# A helical minibinder against a peptidase C39-like protein

The binder covered a largely hydrophobic stretch of beta strands, bordered by helices and loops, on a peptidase C39-like domain-containing protein from Halieaceae.

Target sequence: MKPQKQKYLHCPEEGQYGDCYRTCLACLLDLDRDDVPHFVDTMDPGEWERSVQPRVDAWLRERGFVELALPATGDCDLDTILQLISSRGVYTILTGTSATGCNHCVIVGPDRSIHDPGRDNPGIVGPADDGFWWLSVLVPVQMAHQAPARTEEVGL

Starting binder, 69 residues in two helices: MSKEEKLEELREKLEELEKLVEEYAEEVEEFKKKVKKAKKKEYKELFKELIKLFAKIADVSKEIRKLLS

Co-folded model of the target and the binder:
Amino acid sequence: MKPQKQKYLHCPEEGQYGDCYRTCLACLLDLDRDDVPHFVDTMDPGEWERSVQPRVDAWLRERGFVELALPATGDCDLDTILQLISSRGVYTILTGTSATGCNHCVIVGPDRSIHDPGRDNPGIVGPADDGFWWLSVLVPVQMAHQAPARTEEVGL
Amino acid sequence: MSKEEKLEELREKLEELEKLVEEYAEEVEEFKKKVKKAKKKEYKELFKELIKLFAKIADVSKEIRKLLS
């Protein structure tokens, strides 16, 4: 895990989407943030499922990974779920609503440490705007072209 | 364990993991459909089944990581 900060603040009225998500991917894959595409170009859930997520999935698959996402309702016992995942020694991308009121994601380590890619560490204070907490991990599903030196840092 | 046994176990675990990931993707889509119709009690049971599969995948992935070390 390579801690990094996002480059773009979320300002959709000026045509700029925050890049916390690709930054979390870069941190987990031990890549420079600027080498990971900024996939997010919409906040509409339908367009996300039709365009953003397939592009992320294809990019990860080319690198031998799948993002495994777990939706949990906003009234779930999040701490219990996080403990269940972290006890397996993996990193989690937790998506919800930040203190600034927009959808945001942070990294939860196996020791329950938090890496927030937001410059002011806004954190996660509630479920995302769809009413779910999203917890995702990167799963290695293929041997890399060379011996994979970074699978331990990706989690699953 | 011998080098040959480690390589065979790794191949078996990677094959198992790919199958589980495909199964999980189907289960998430079914979960999303069912949760729209479910009451809170029904949701908790559906979620328990989903998280069990998620956890199994995490366990297999951890075993693969150990074999690669």

All structures and binding effects here were predicted by computer, and none is an experimental result. Each round altered the best design so far, called the parent, which stayed in place unless outperformed. Substitutions always belong to the binder.

## The central strands and their borders

Round 1 put tryptophan in place of Phe54, which lay against the target's Leu68, Leu70, Ile85 and Val137. The variant matched the parent in silico. Tryptophan kept only Leu68 and Val137, so a larger ring seemed tolerable without being useful.

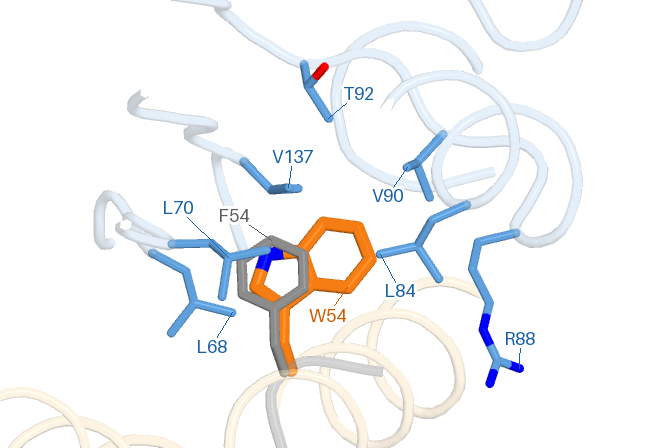
Tryptophan in place of Phe54 near target Leu68, Leu70 and Val137, with the old side chain gray, the new orange and target residues blue. Dashes in these pictures mark polar contacts in a single prediction; the text follows the consensus of the predictions, so the two can differ.

Round 2 placed tyrosine at Leu14, glutamine at Ala55 and glutamate at Asp59. Leu14 had touched the target's Val141 and Met143, Ala55 had grazed Leu84 and Arg88, and Asp59 had paired with Arg88. Computed performance was essentially unchanged. Tyrosine added target Gln142, glutamine reached Arg88, and glutamate preserved the salt bridge.

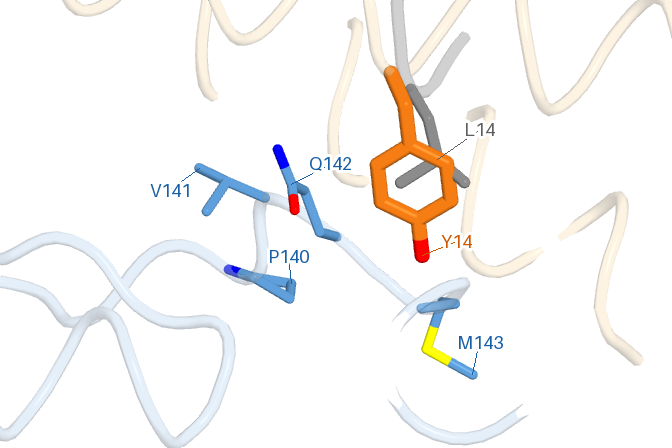
Tyrosine in place of Leu14, beside target Val141, Gln142 and Met143.

Round 3 combined aspartate in place of Glu18, leucine in place of Phe54 and lysine in place of Ala58. These had met the target's Arg61, central strands and Arg88, respectively. The variant underperformed in silico and could not be placed reliably. Lysine might have repelled Arg88, but no single cause could be established.

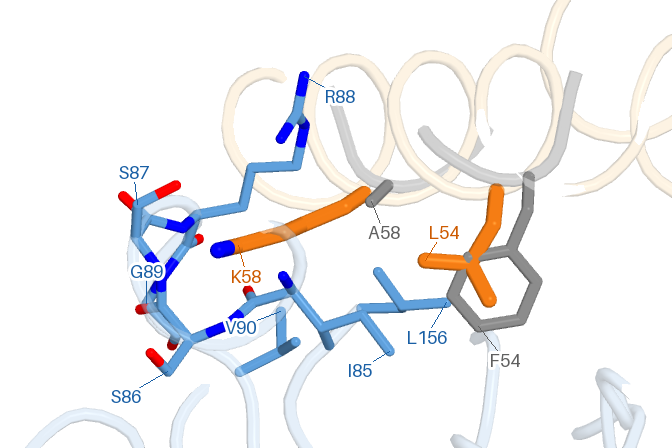
Leucine at 54 and lysine at 58 near target Ile85 and Arg88, overlaid on the earlier design's pose.

Round 4 tried valine in place of Lys62, which had brushed the target's Ser87 and Arg88. It outperformed the parent in silico and was carried forward. Valine settled against Arg88, as did the binder's Asp59. Removing a positive charge beside that arginine probably helped.

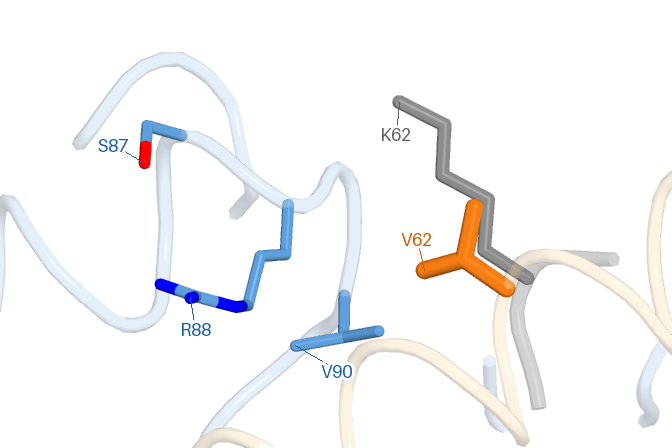
Valine in place of Lys62, near target Ser87, Arg88 and Val90.

Round 5 put arginine in place of Glu18, the salt-bridge partner of target Arg61. The two designs ran level in silico. Arginine leaned on target Val141 instead, suggesting that the bridge was replaceable.

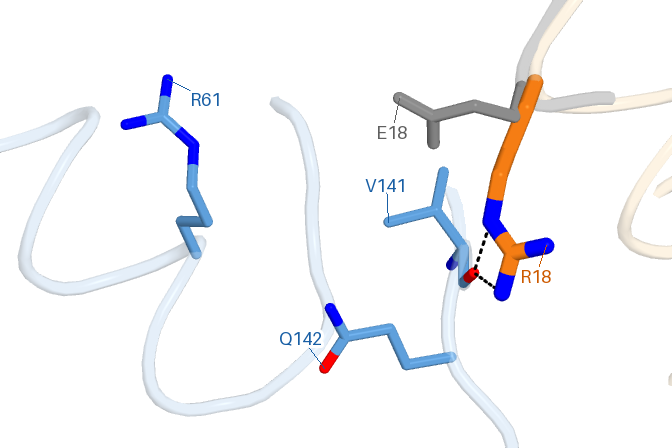
Arginine in place of Glu18, near target Arg61 and Val141.

## The Arg88 helix and the Pro140 strand

Round 6 introduced leucine in place of Ala55 and methionine in place of Arg65. Alanine had scarcely reached the target's Leu84 and Arg88, and arginine had skimmed Gly89, Glu152 and Leu156. The pair greatly outperformed the parent in silico and succeeded it. Leu55 nestled against target Leu84, Ile85 and Arg88, while Met65 and the binder's Ile64 met Pro140. Added hydrophobic burial was a plausible reason, though the credit could not be divided.

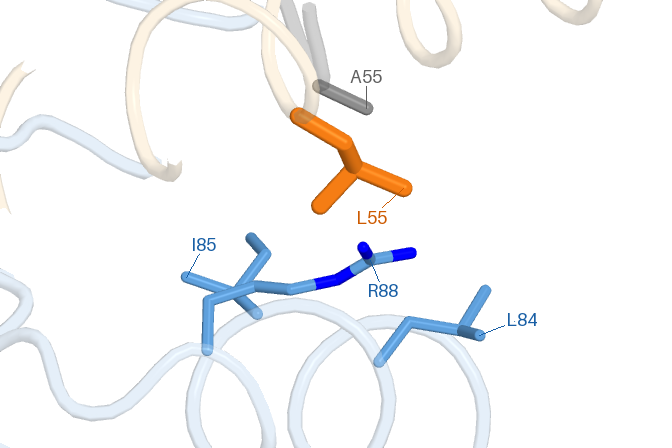
Leucine in place of Ala55, beside target Leu84, Ile85 and Arg88.

Round 7 placed valine at Ile57, which touched the target's Leu68 and Val139, and asparagine at Ser61, which touched Val139. This variant underperformed badly in silico. Asparagine added target Pro140, but valine lost Val139 and the binder's Ile64 lost Pro140. Packing along this strand may have loosened.

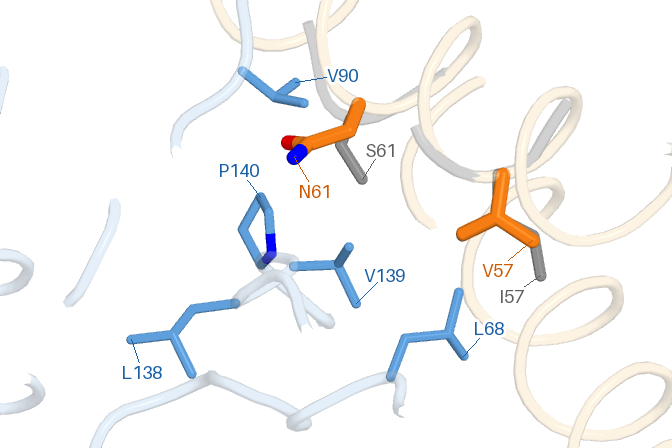
Valine at 57 and asparagine at 61, near target Leu68, Val139 and Pro140.

Round 8 tested lysine in place of Ile64, a neighbor of target Pro140, and alanine in place of Leu67, which had no lasting contact. It underperformed in silico. Lysine still met Pro140, but the binder's Leu17 lost Pro140 and Val141. Smaller or charged side chains perhaps supported the helix pair less well.

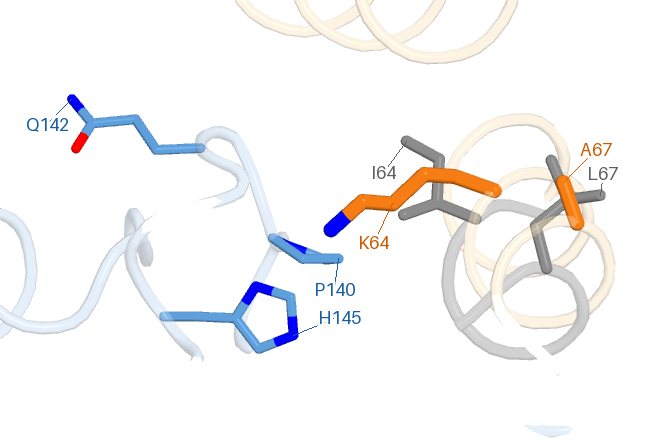
Lysine at 64 and alanine at 67, near target Pro140, Gln142 and His145.

## The hydrophobic core and its edges

Round 9 brought methionine in place of Phe47 and alanine in place of Leu55. Phe47 had covered the target's Leu70, Ala72 and Ile81, and Leu55 had covered Leu84, Ile85 and Arg88. In silico, the variant underperformed by a wide margin. Methionine reached just Ala72 and Thr73, and alanine hardly met Arg88, probably leaving both patches underfilled.

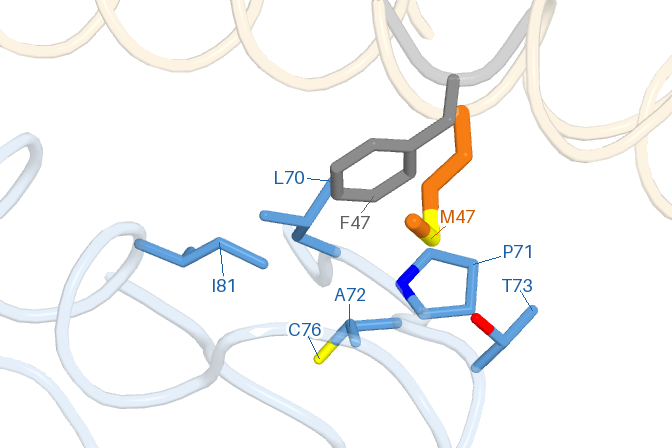
Methionine in place of Phe47, near target Leu70, Ala72, Thr73 and Ile81.

Round 10 put histidine in place of Phe31, which rested on target Pro71, and isoleucine in place of the central Phe54. The result severely underperformed in silico, with no trustworthy bound arrangement. Losing either large hydrophobic ring could have been responsible.

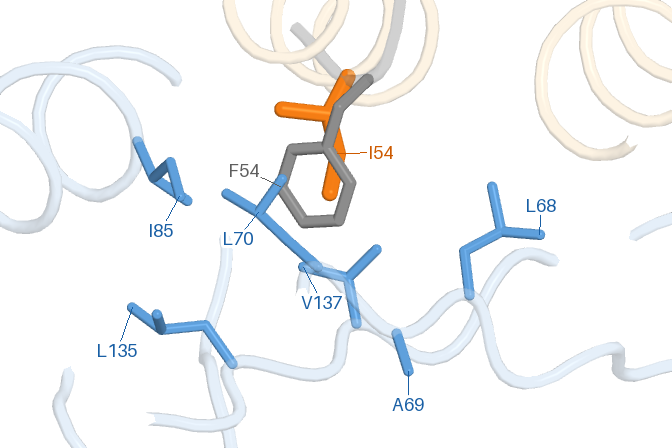
Isoleucine in place of Phe54, near target Leu68, Leu70, Ile85 and Val137.

Round 11 paired arginine in place of Lys3, which lay off the interface, with leucine in place of Phe54 over the target's strands. It underperformed in silico. Arg3 stayed clear, while leucine kept target Leu68, Leu70 and Ile85 but missed Val137. Given the tolerated tryptophan, this site seemed to prefer an aromatic ring.

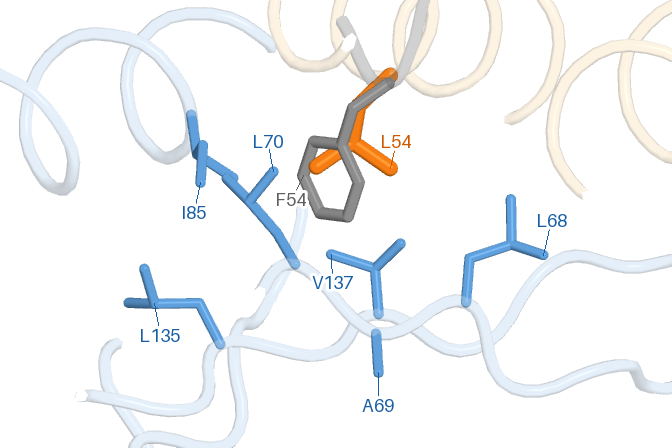
Leucine in place of Phe54, near target Leu68, Leu70, Ile85 and Val137.

Round 12 placed methionine at Tyr43, isoleucine at Leu50 and arginine at Ser61. The old residues had touched the target's Thr73, Leu70 with Pro71, and Val139, respectively. The variant heavily underperformed in silico. Arginine met target Val90 and Pro140 and hydrogen-bonded to the Leu138 backbone, but the other two nearly lost contact. The new bond apparently could not offset poorer packing.

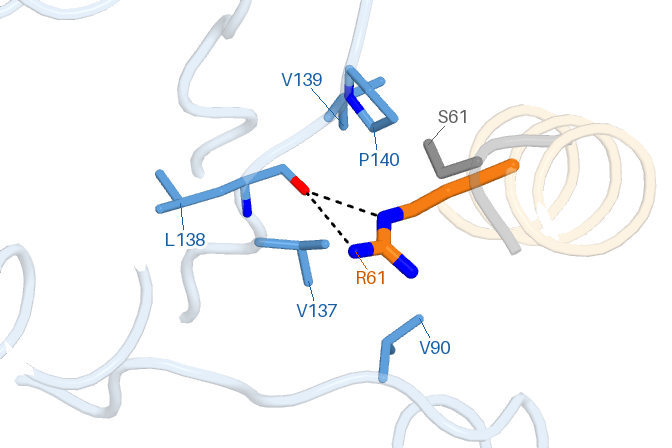
Arginine in place of Ser61, near target Val90, Leu138 and Pro140.

Round 13 tried valine in place of Ala58, which sat against the target's Arg88 and Val90. It outperformed the parent in silico and became the new one. Valine kept the same partners, probably filling the space between them more fully.

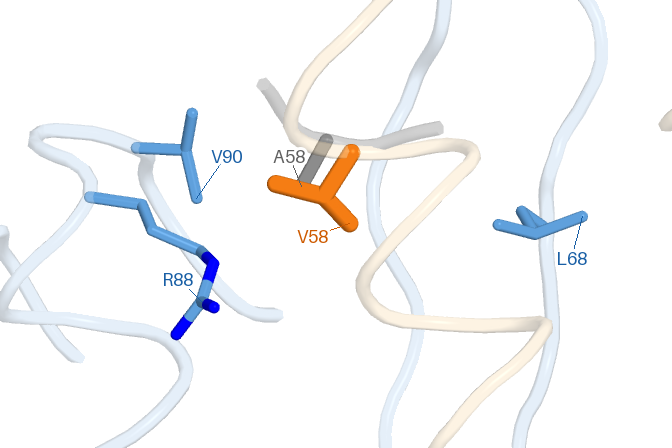
Valine in place of Ala58, beside target Leu68, Arg88 and Val90.

Round 14 introduced aspartate at Leu10, tyrosine at Leu55 and isoleucine at the binder's Leu68. Leu10 had touched the target's Met143, Leu55 had touched Leu84, Ile85 and Arg88, and position 68 had no stable partner. The combination underperformed sharply in silico. Aspartate and isoleucine both met Met143. Tyrosine hydrogen-bonded to the Leu84 backbone but lost Ile85, while the binder's Phe47 and Ile51 lost target Ile81. The bulky ring may have pried the helix away.

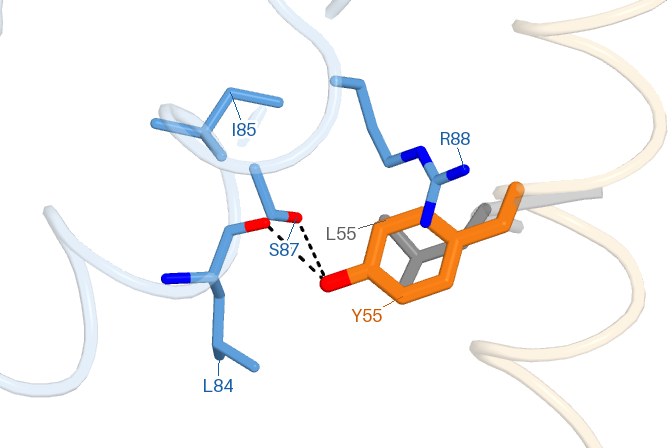
Tyrosine in place of Leu55, near target Leu84, Ile85 and Arg88.

## The outer surface and flanking loops

Round 15 put lysine in place of Glu22, which made no sustained contact. Performance in silico held steady. Lysine also stayed away from the target, which likely explained the indifference.

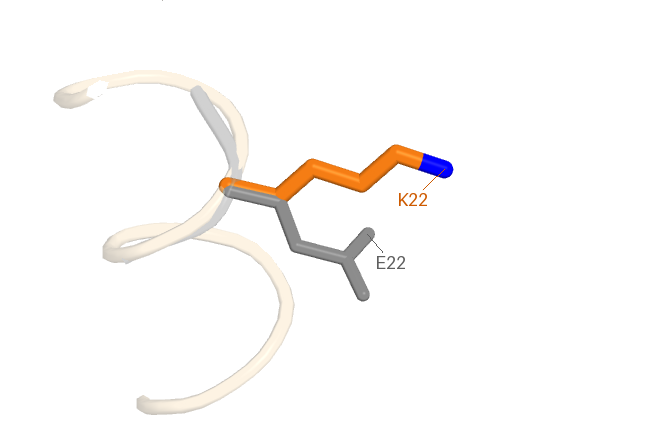
Lysine in place of Glu22, with no target residue close enough to draw.

Round 16 placed glutamine at Glu18, tyrosine at Phe47 and valine at Ile57. These had engaged the target's Arg61, the Leu70–Ala72–Ile81 patch and Leu68, respectively. The variant underperformed in silico. Glutamine lost the salt bridge and valine kept Leu68. Tyrosine hydrogen-bonded to the target's Pro71 backbone but left Leu70 and Ala72, possibly a poor exchange.

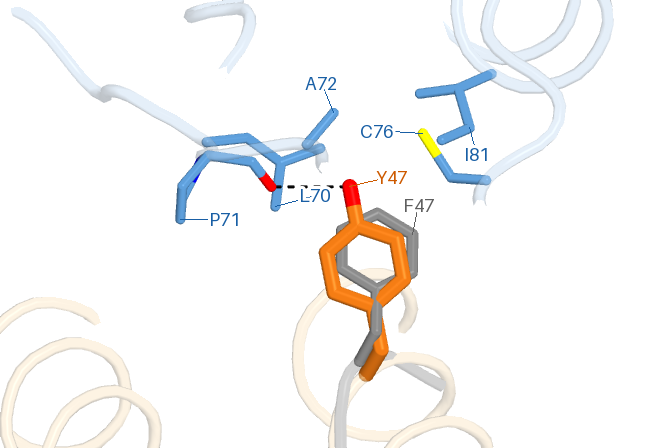
Tyrosine in place of Phe47, near target Leu70, Pro71, Cys76 and Ile81.

Round 17 combined glutamate in place of Lys19, arginine in place of Tyr43 and arginine in place of Met65. Lys19 had no regular partner, Tyr43 had touched the target's Thr73 and hydrogen-bonded to Asp75, and Met65 had touched Pro140. The trio outperformed the parent in silico and was kept. Glu19 remained free, Arg43 formed a salt bridge with Asp75, and Arg65 retained Pro140 while hydrogen-bonding to the target's Leu138 backbone. Either polar interaction could have helped.

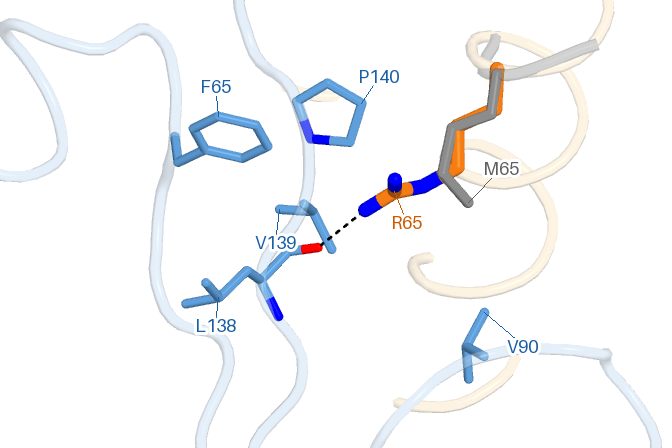
Arginine in place of Met65, near target Val90, Leu138 and Pro140.

Round 18 placed isoleucine at Leu10, tyrosine at Phe47 and proline at Ile64. These had touched the target's Met143, the patch around Ala72, and Pro140, respectively. In silico, the variant underperformed markedly. Isoleucine added target Gln146, tyrosine hydrogen-bonded to Thr73 but lost Leu70 and Ile81, and proline traded Pro140 for Gln146. Proline may also have distorted the helix.

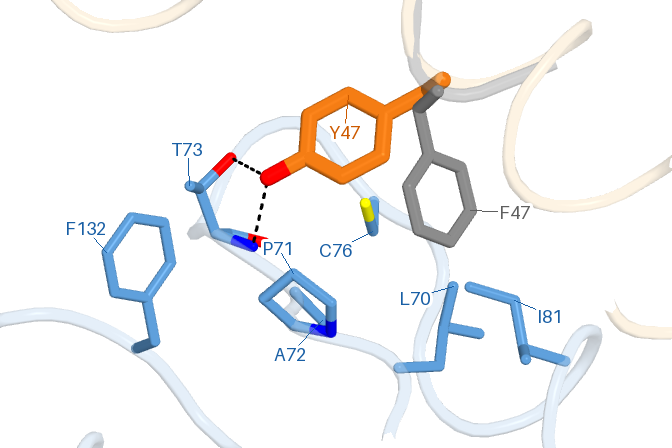
Tyrosine in place of Phe47, near target Leu70, Thr73, Cys76 and Ile81.

Round 19 tested arginine at both Lys6 and Glu18, with isoleucine at Lys32. Lys6 had been unengaged, Glu18 had met the target's Arg61 and Val141, and Lys32 had grazed Phe132 and Trp134. The variant tied with the parent in silico. Arg6 stayed free, Arg18 hydrogen-bonded to the Val141 backbone, and Ile32 lay against target Pro71, Phe132 and Trp134. Why these contacts brought no gain was unclear.

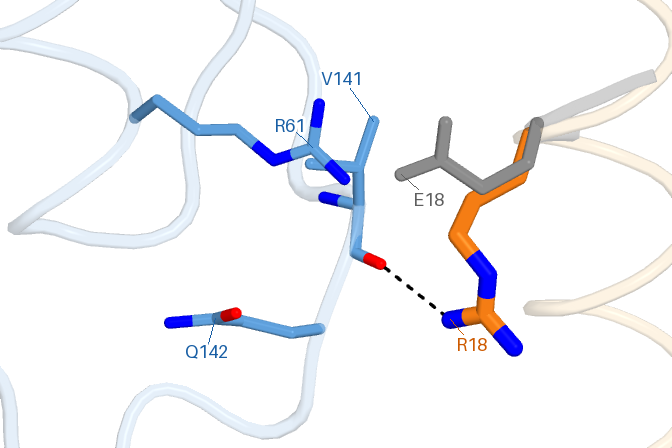
Arginine in place of Glu18, beside target Arg61, Val141 and Gln142.

## The whole interface

The round 17 design was the best overall and far outperformed the start in silico, with a confidently predicted interface. It carried Glu19, Arg43, Leu55, Val58 and Val62, with its original Arg65 restored.

Final sequence: MSKEEKLEELREKLEELEELVEEYAEEVEEFKKKVKKAKKKERKELFKELIKLFLKIVDVSVEIRKLLS

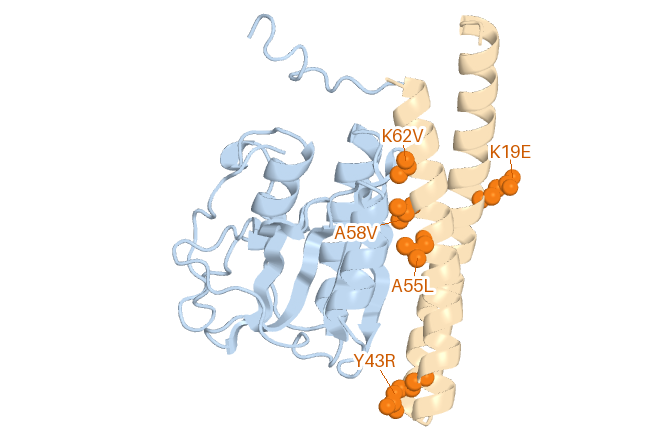
The final complex, with the target pale blue, the binder pale orange and side chains differing from the start as orange spheres.

The predictions favored a hydrophobic second helix: phenylalanine at binder position 47, leucine at 50 and an aromatic ring at 54, covering the target's Leu68, Leu70, Ile81 and Ile85. Beside target Arg88, they favored leucine at 55 and valine at 58 and 62, the clearest single-substitution evidence being for the two valines. Isoleucines at 57 and 64 covered target Leu68 and Pro140. At the rim, arginines at 43 and 65 suited target Asp75 and the Leu138 backbone, while binder positions 18 and 22 tolerated charge reversal.

The predictions disfavored smaller core side chains, tyrosine at 47 or 55, larger residues at 61, and lysine or proline at 64, although all these appeared only in combined substitutions. New hydrogen bonds did not appear to repay lost hydrophobic packing.